Q: The target is the chaperone NapD from Marinobacter: MPDITDSPEVHIASFIVHFHNAQRDSLERFLKAEADLEVQPSDPPGDGRLVVVCEGPHQGHILDRMDAIEQVPGVLGCSLVYHEVMSAREAEQELISEVISG

The starting nanobody, numbered sequentially along its chain, is: QVQLQESGGGLVQPGGSLRLSCAASGSISSIIATGWYRQAPGKQREQVATITKLGLIVYADSVKGRFTISRDNAKNTVYLQMNSLKPEDTAVYYCNAVPLGRLLPFVHSWGQGTQVTVSS

This is the structural model for those sequences.
């Protein structure tokens, strides 16, 4: 596991994984093996959908995770639902924006 | 819902240090990010430091090298060690958490804030 403790930005994204129910156990095993993924618990019986939250140091990390999940047998696709960026540069841009707002 | 309680703020001379604490309680089972924001009078709230569940950390450039975020998962507490404090660090500091939930977009939880004053 890489020792990533200081980054210029943090990306947090949620996406829906659509999959064939017959492959649920193998998909969950794949997802649980990845430290950067969090599967939201499914209290209702499965309807072939899981919500996954991914964290990473840049957008490319998020996209790579989605692509990797789409290659898992039984996965029909992933739909990005929300993507939030927490960045040191957003603080600097806020200062610049204050100058132009008057 | 997640409840956040800050402590550790106060008055300090320039060059001094403070350590802020933020204890989380309530529905805390899947907090995916926690951190600190601050708001000085007449300014917008700005990020100071954020730590994710995996341990990724981002700092605002203005505090990098002087502030350190850390956490104690057993106590559900995140800390902000603030060294080499400057008058421009004067602000109300807010703890922030982003719990994993079903609501979209992500719903941030905020503490009540703790005042940090660095007098010249």
């Amino acid at each position: 596991m890489p020792d990533i403790t200081d980054s210029p930005e943090v990306h947090i994204a949620s996406f829906i994984v659509h999959f064939h129910n017959a492959q649920r156990d193998s998909l969950e095993r794949f997802l649980k093996a990845e430290a950067d993924l969090e599967v939201q618990p499914s209290d209702p019986p499965g309807d072939g959908r899981l919500v996954v939250v991914c964290e990473g140091p840049h957008q490319g990390h998020i996209l790579d995770r989605m692509d990797a999940i789409e290659q898992v047998p039984g996965v029909l696709g992933c739909s990005l639902v929300y993507h939030e960026v927490m960045s040191a540069r957003e603080a600097e841009q806020e200062l610049i924006s204050e100058v132009i707002s008057g | 819902q997640v409840q956040l309680q800050e402590s550790g703020g106060g008055l300090v001379q320039p060059g001094g240090s403070l350590r802020l604490s933020c204890a989380a309680s309530g529905s805390i089972s899947s907090i995916i990010a926690t951190g600190w924001y601050r708001q000085a009078p007449g300014k917008q709230r700005e990020q100071v430091a954020t730590i994710t569940k995996l341990g990724l950390i981002v700092y605002a450039d203005s505090v990098k090298g002087r502030f350190t975020i850390s956490r104690d998962n057993a106590k559900n507490t995140v800390y902000l060690q603030m060294n080499s404090l400057k008058p421009e660090d004067t602000a109300v500091y807010y703890c922030n958490a982003v719990p994993l939930g079903r609501l979209l977009p992500f719903v941030h939880s905020w503490g009540q804030g703790t005042q940090v004053t660095v007098s010249s």

A: All structures and effects described here come from a prediction model and may not reflect real binding.

Q: Is predicted binding preserved in the binder's Phe106Arg variant?

A: No, it's reduced. Phe106, in the CDR3 loop, rests against the target's Ile12, Ser14, Val53 and Tyr82. With arginine, the model cannot place the binder reliably. A charged group probably suits this largely hydrophobic patch poorly. The starting design remains the running best.

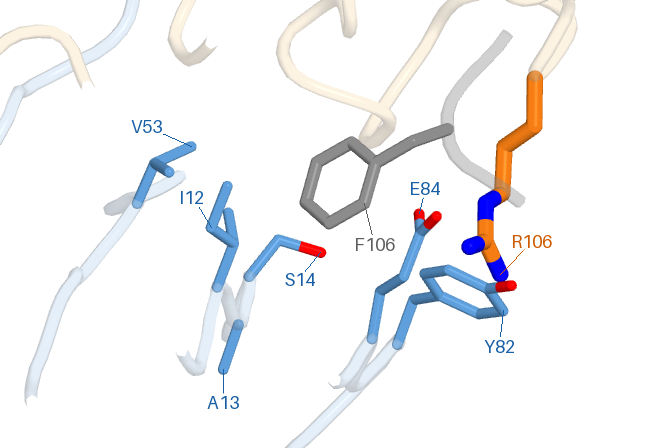
Phe106Arg overlaid on the earlier pose near the target's Ile12, Val53 and Tyr82, with the old side chain gray, the new one orange and target residues blue. Dashes in these pictures mark polar contacts in a single prediction; some don't hold up in repeat predictions, and the text doesn't count them.

Q: What's the predicted binding verdict on Val58Lys?

A: Unfavorable: weaker binding. Val58, in CDR2, touches the target's Pro8, Glu9, Val10, Ser87 and Ala88. The lysine variant has no dependable binding mode, so its contacts are unknown. Despite the nearby glutamate, the site may need a branched hydrophobic side chain. The change is dropped.

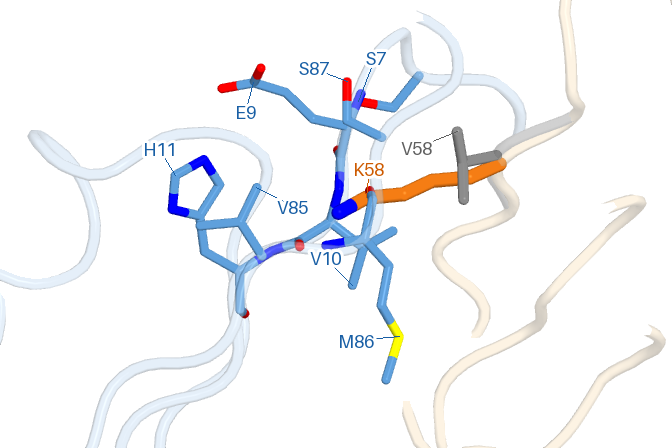
Val58Lys overlaid on the earlier pose near the target's Glu9, Val10 and Ser87.

Q: What's the expected binding consequence of Val58Leu with Pro105Ile?

A: Improvement. Leu58 gains the target's Met86 and gives up Glu9, while Ile105 in CDR3 meets the target's Tyr82 as proline did. The binder shifts, adding contacts through Leu54 and Leu56 but losing hydrogen bonds from Gln47 and Lys53. Better hydrophobic packing may outweigh those losses, though neither change can be credited alone. Both enter the running best.

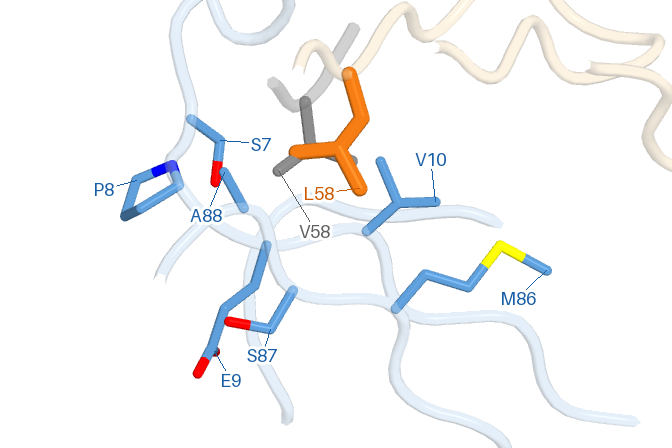
Val58Leu beside the target's Pro8, Val10, Met86 and Ser87.

Q: How does predicted affinity respond to Leu56Met with Leu100Pro?

A: It falls sharply. In CDR2, Met56 keeps leucine's contacts with the target's Val10, Glu55 and Gly56 and adds Pro57. In CDR3, Leu100 lies against the target's Gln40, which proline only grazes, and the binder shifts. Proline's restricted backbone might distort the loop, but the two effects can't be separated. Neither is kept.

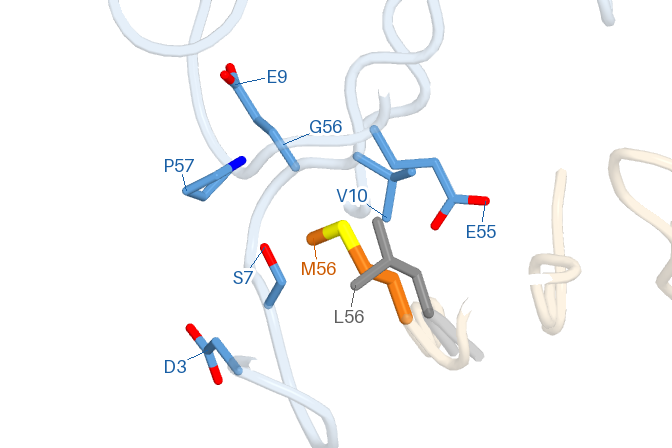
Leu56Met near the target's Val10, Glu55, Gly56 and Pro57.

Q: Is modelled binding preserved with Lys53Leu and Phe106Ile?

A: No, it's greatly reduced, and the binder's placement becomes uncertain. Leucine cannot make the salt bridge between CDR2's Lys53 and the target's Glu38. Isoleucine is hydrophobic but lacks the broad ring with which Phe106 covers the target's Ile12, Val53 and Tyr82. Either loss could be responsible, and both changes are dropped.

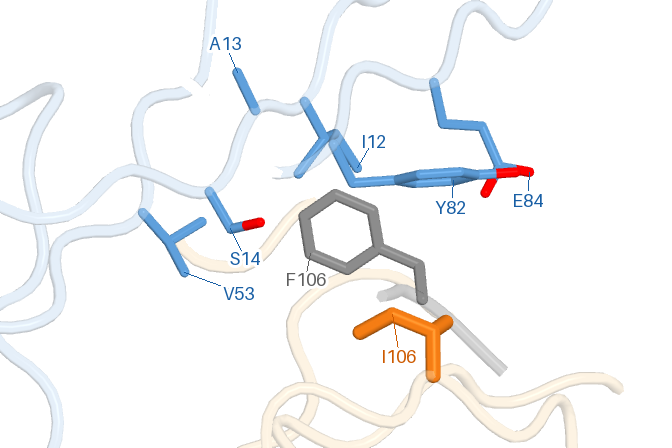
Phe106Ile overlaid on the earlier pose near the target's Ile12, Val53 and Tyr82.

Q: What's the computed verdict on Leu56Arg?

A: Indifferent: no real change in predicted binding. Leucine touches the target's Val10, Glu55 and Gly56, whereas arginine keeps only Val10 and forms no salt bridge. The position seems to tolerate a charge, and the running best stays as it is.

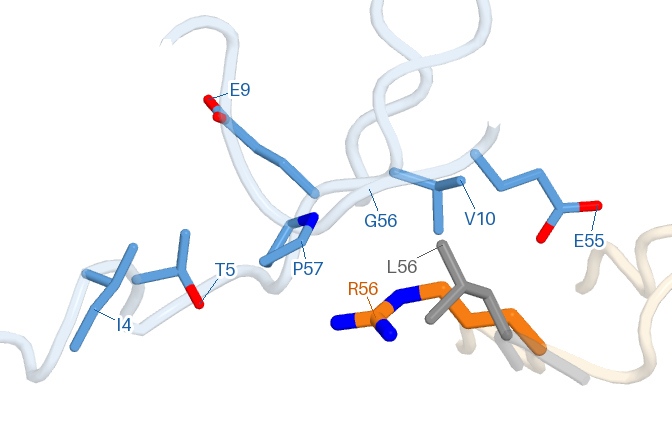
Leu56Arg near the target's Val10, Glu55 and Gly56.

Q: Describe the predicted binding consequence of Ile32Phe.

A: Improvement. Ile32, in CDR1, sits against the target's Ile12 and Val53. Phenylalanine keeps both and also reaches Glu38 and Gln40. The larger ring plausibly covers more of the target's strands while preserving the hydrophobic contact. Phe32 joins the running best.

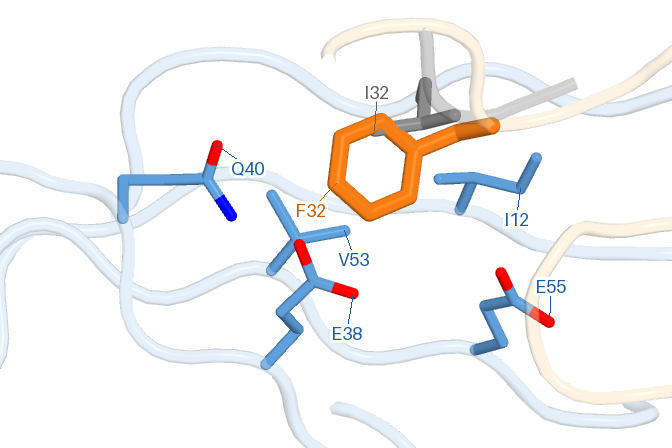
Ile32Phe beside the target's Ile12, Glu38, Gln40 and Val53.

Q: Describe the change in predicted affinity from Gly55Leu with Leu104Ile.

A: It falls steeply. The binder's Gly55, in CDR2, only brushes the target's Glu55, and leucine adds just a faint touch of Ile4. In CDR3, Ile104 retains leucine's backbone hydrogen bond to the target's Ser14 and its contacts with Ile16, Val51 and Val81. Elsewhere, the binder's His108 gains packing against Glu84 and Leu58 loses Ala88. These small differences don't explain the drop, though glycine may allow a turn that leucine strains. Neither change stays.

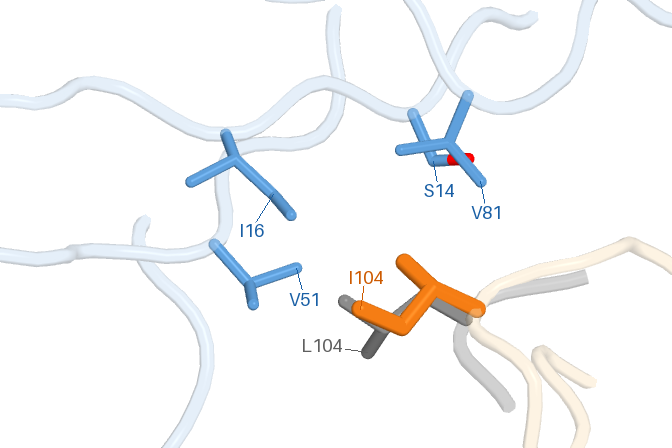
Leu104Ile among the target's Ser14, Ile16, Val51 and Val81.

Q: Is binding expected to be preserved with Phe32Arg and Ile105Pro?

A: No, it's reduced. Arg32 keeps the target's Ile12 and Val53 and forms salt bridges with Glu38 and Glu55, but loses Gln40. The restored Pro105 makes no lasting contact where isoleucine met the target's Tyr82. The binder shifts, Leu100 also leaves Gln40, and Leu104 loses its hydrogen bond to Ser14. The new salt bridges apparently don't make up for a loosened CDR3, so the running best stands.

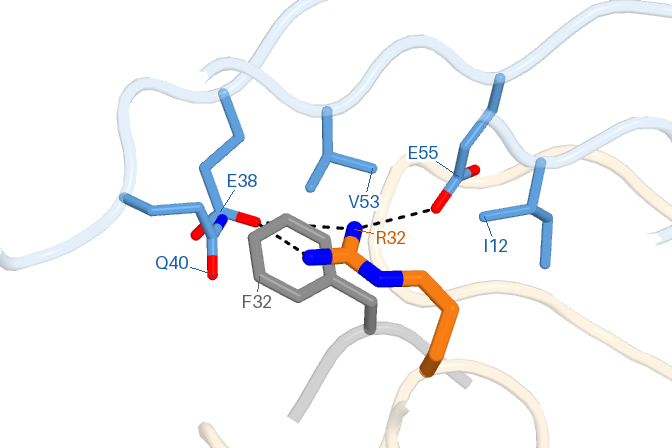
Phe32Arg near the target's Ile12, Glu38, Val53 and Glu55.

Q: What's the predicted verdict on Gly55Tyr with Ile105Tyr?

A: Unfavorable: weaker binding. Tyr55 reaches the target's Ile4, where glycine only skimmed Glu55, and Tyr105 meets the target's Tyr82 as isoleucine did. The contacts offer no clear cause. Both variants replacing the binder's Gly55 fare worse, which hints at a backbone role, but each carries a second change. These two are dropped.

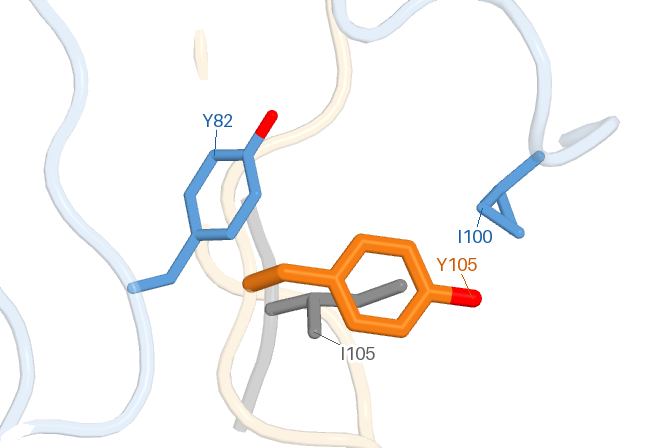
Ile105Tyr shown with the target's Tyr82 and Ile100.

Q: What do Phe106Tyr and His108Tyr do to modelled binding?

A: Decline, and a large one, with no trustworthy arrangement of the complex. Tyrosine adds a hydroxyl to the Phe106 ring, which may be awkward to bury near the target's Ile12 and Val53. The other change replaces CDR3's His108, which hydrogen-bonds to the target's Glu84. Either could be at fault, and neither is kept.

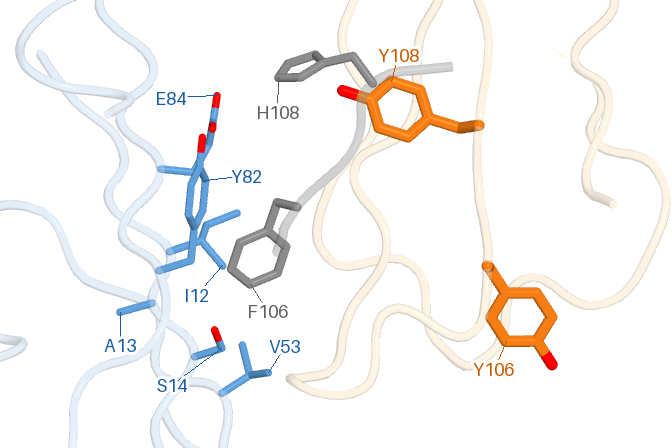
Phe106Tyr and His108Tyr overlaid on the earlier pose near the target's Ile12, Val53, Tyr82 and Glu84.

Q: How does predicted affinity change with Thr52Ser and Leu56Arg?

A: It rises. In CDR2, Ser52 keeps threonine's hydrogen bond to the target's Glu55 but now nestles against Val10 instead. Arg56 retains the target's Val10, trades Ile4 and Gly56 for Pro57, and forms a salt bridge with Glu55, while the binder's Leu58 loses Ala88. Leu56Arg alone was neutral and lacked that bridge, so the smaller serine may give it room, although Phe32 has also arrived since. Both changes enter the running best.

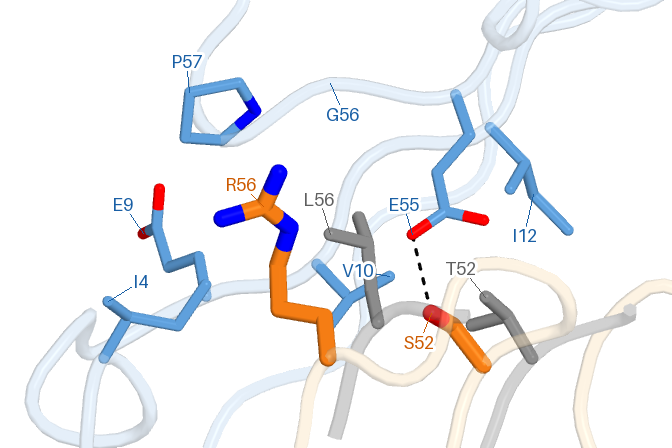
Thr52Ser and Leu56Arg around the target's Val10, Glu55 and Pro57.

Q: Is predicted binding preserved in the Leu58Met variant?

A: No, it's much reduced. Leu58 fits among the target's Pro8, Glu9, Val10, Met86 and Ser87, and with methionine the model finds no convincing placement. Lysine, also flexible and unbranched, fared poorly here too, suggesting that shape matters as well as hydrophobicity. Leucine stays.

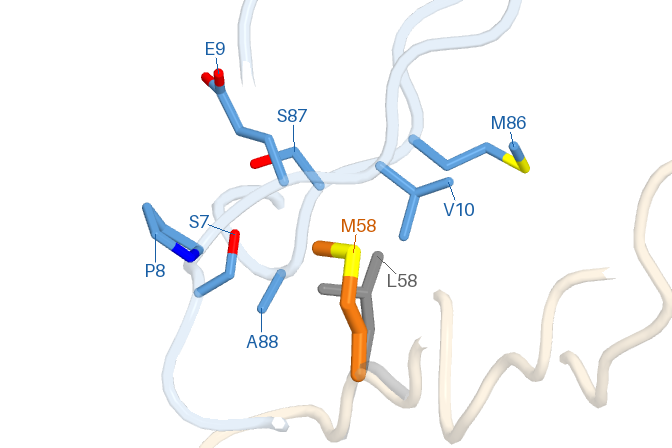
Leu58Met overlaid on the earlier pose near the target's Pro8, Val10, Met86 and Ser87.

Q: What's the expected binding verdict on Arg56Tyr?

A: Unfavorable: weaker binding. Tyrosine keeps the target's Val10 and Pro57 and lies against Glu55 and Gly56, but cannot form arginine's salt bridge to Glu55. With Ser52 present, that charge pairing seems worth more than the added packing. Arginine stays.

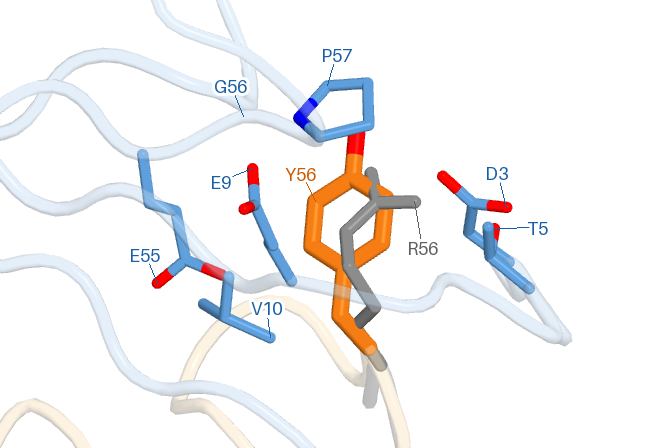
Arg56Tyr near the target's Val10, Glu55, Gly56 and Pro57.

Q: Give the computed binding consequence of Ile105Leu with His108Phe.

A: Decline, a severe one, leaving the binder's position unresolved. Ile105 leans on the target's Tyr82, and leucine alters its branching. Phenylalanine cannot reproduce the hydrogen bond from His108 to the target's Glu84. That loss is a plausible cause, though His108 is never changed alone. Both changes are dropped.

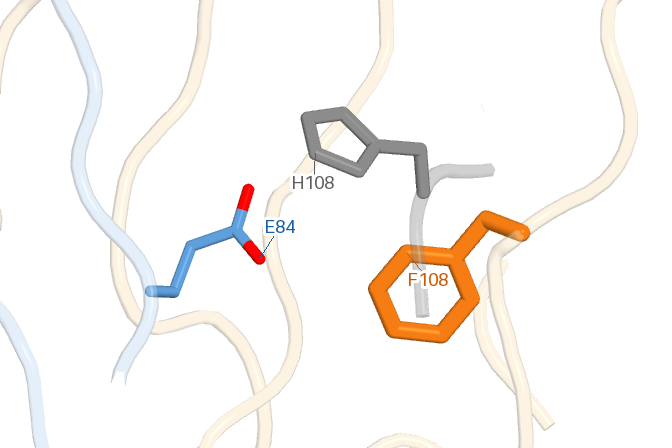
His108Phe overlaid on the earlier pose beside the target's Glu84.

Q: Describe the change in predicted affinity from Leu100Trp.

A: It falls a long way. Tryptophan extends leucine's contact with the target's Gln40 to Ser14, Val51 and Val53. However, the binder's Leu104 loses the target's Ile16, and Phe106 loses Ser14. The bulky ring probably crowds its CDR3 neighbors out of their places, and leucine stays.

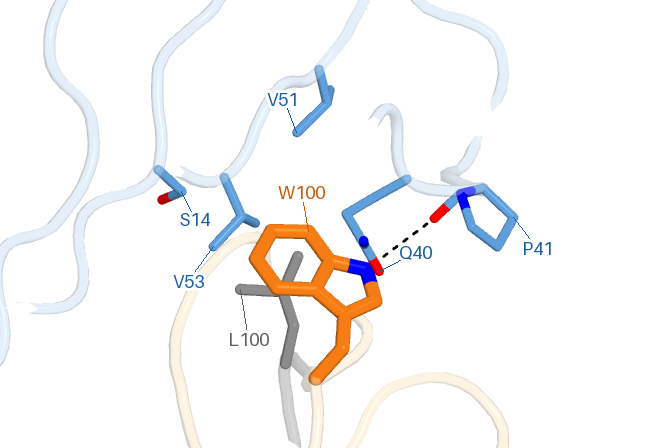
Leu100Trp near the target's Ser14, Gln40, Val51 and Val53.

Q: Which design is best overall?

A: The one carrying Ile32Phe, Thr52Ser, Leu56Arg, Val58Leu and Pro105Ile. It is predicted to bind far better than the start, with a confidently modelled interface: QVQLQESGGGLVQPGGSLRLSCAASGSISSIFATGWYRQAPGKQREQVATISKLGRILYADSVKGRFTISRDNAKNTVYLQMNSLKPEDTAVYYCNAVPLGRLLIFVHSWGQGTQVTVSS

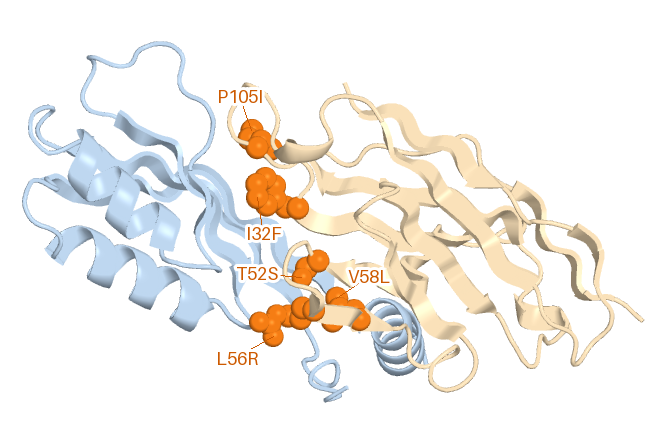
The final complex, with the target pale blue, the binder pale orange and side chains that differ from the start as orange spheres.

Q: What does this target want from a binder?

A: The predictions favor hydrophobic cover for its strands. The binder's Phe32 and Phe106 share the target's Ile12 and Val53, Leu104 meets Ile16, Val51 and Val81, and Ile105 rests on Tyr82. Branched Leu58 suits the site between the target's Val10 and Met86, and Leu100 reaches Gln40 without apparent crowding.

They also favor polar partners for the target's glutamates: Lys53 for Glu38, Ser52 together with Arg56 for Glu55, and His108 for Glu84.

They argue against arginine at binder position 106, lysine or methionine at 58, tyrosine at 56 and tryptophan at 100. Replacing Lys53, Gly55 or His108 also looks risky, though that evidence comes only from paired changes. Extra contacts alone don't ensure stronger predicted binding, especially when they displace existing ones.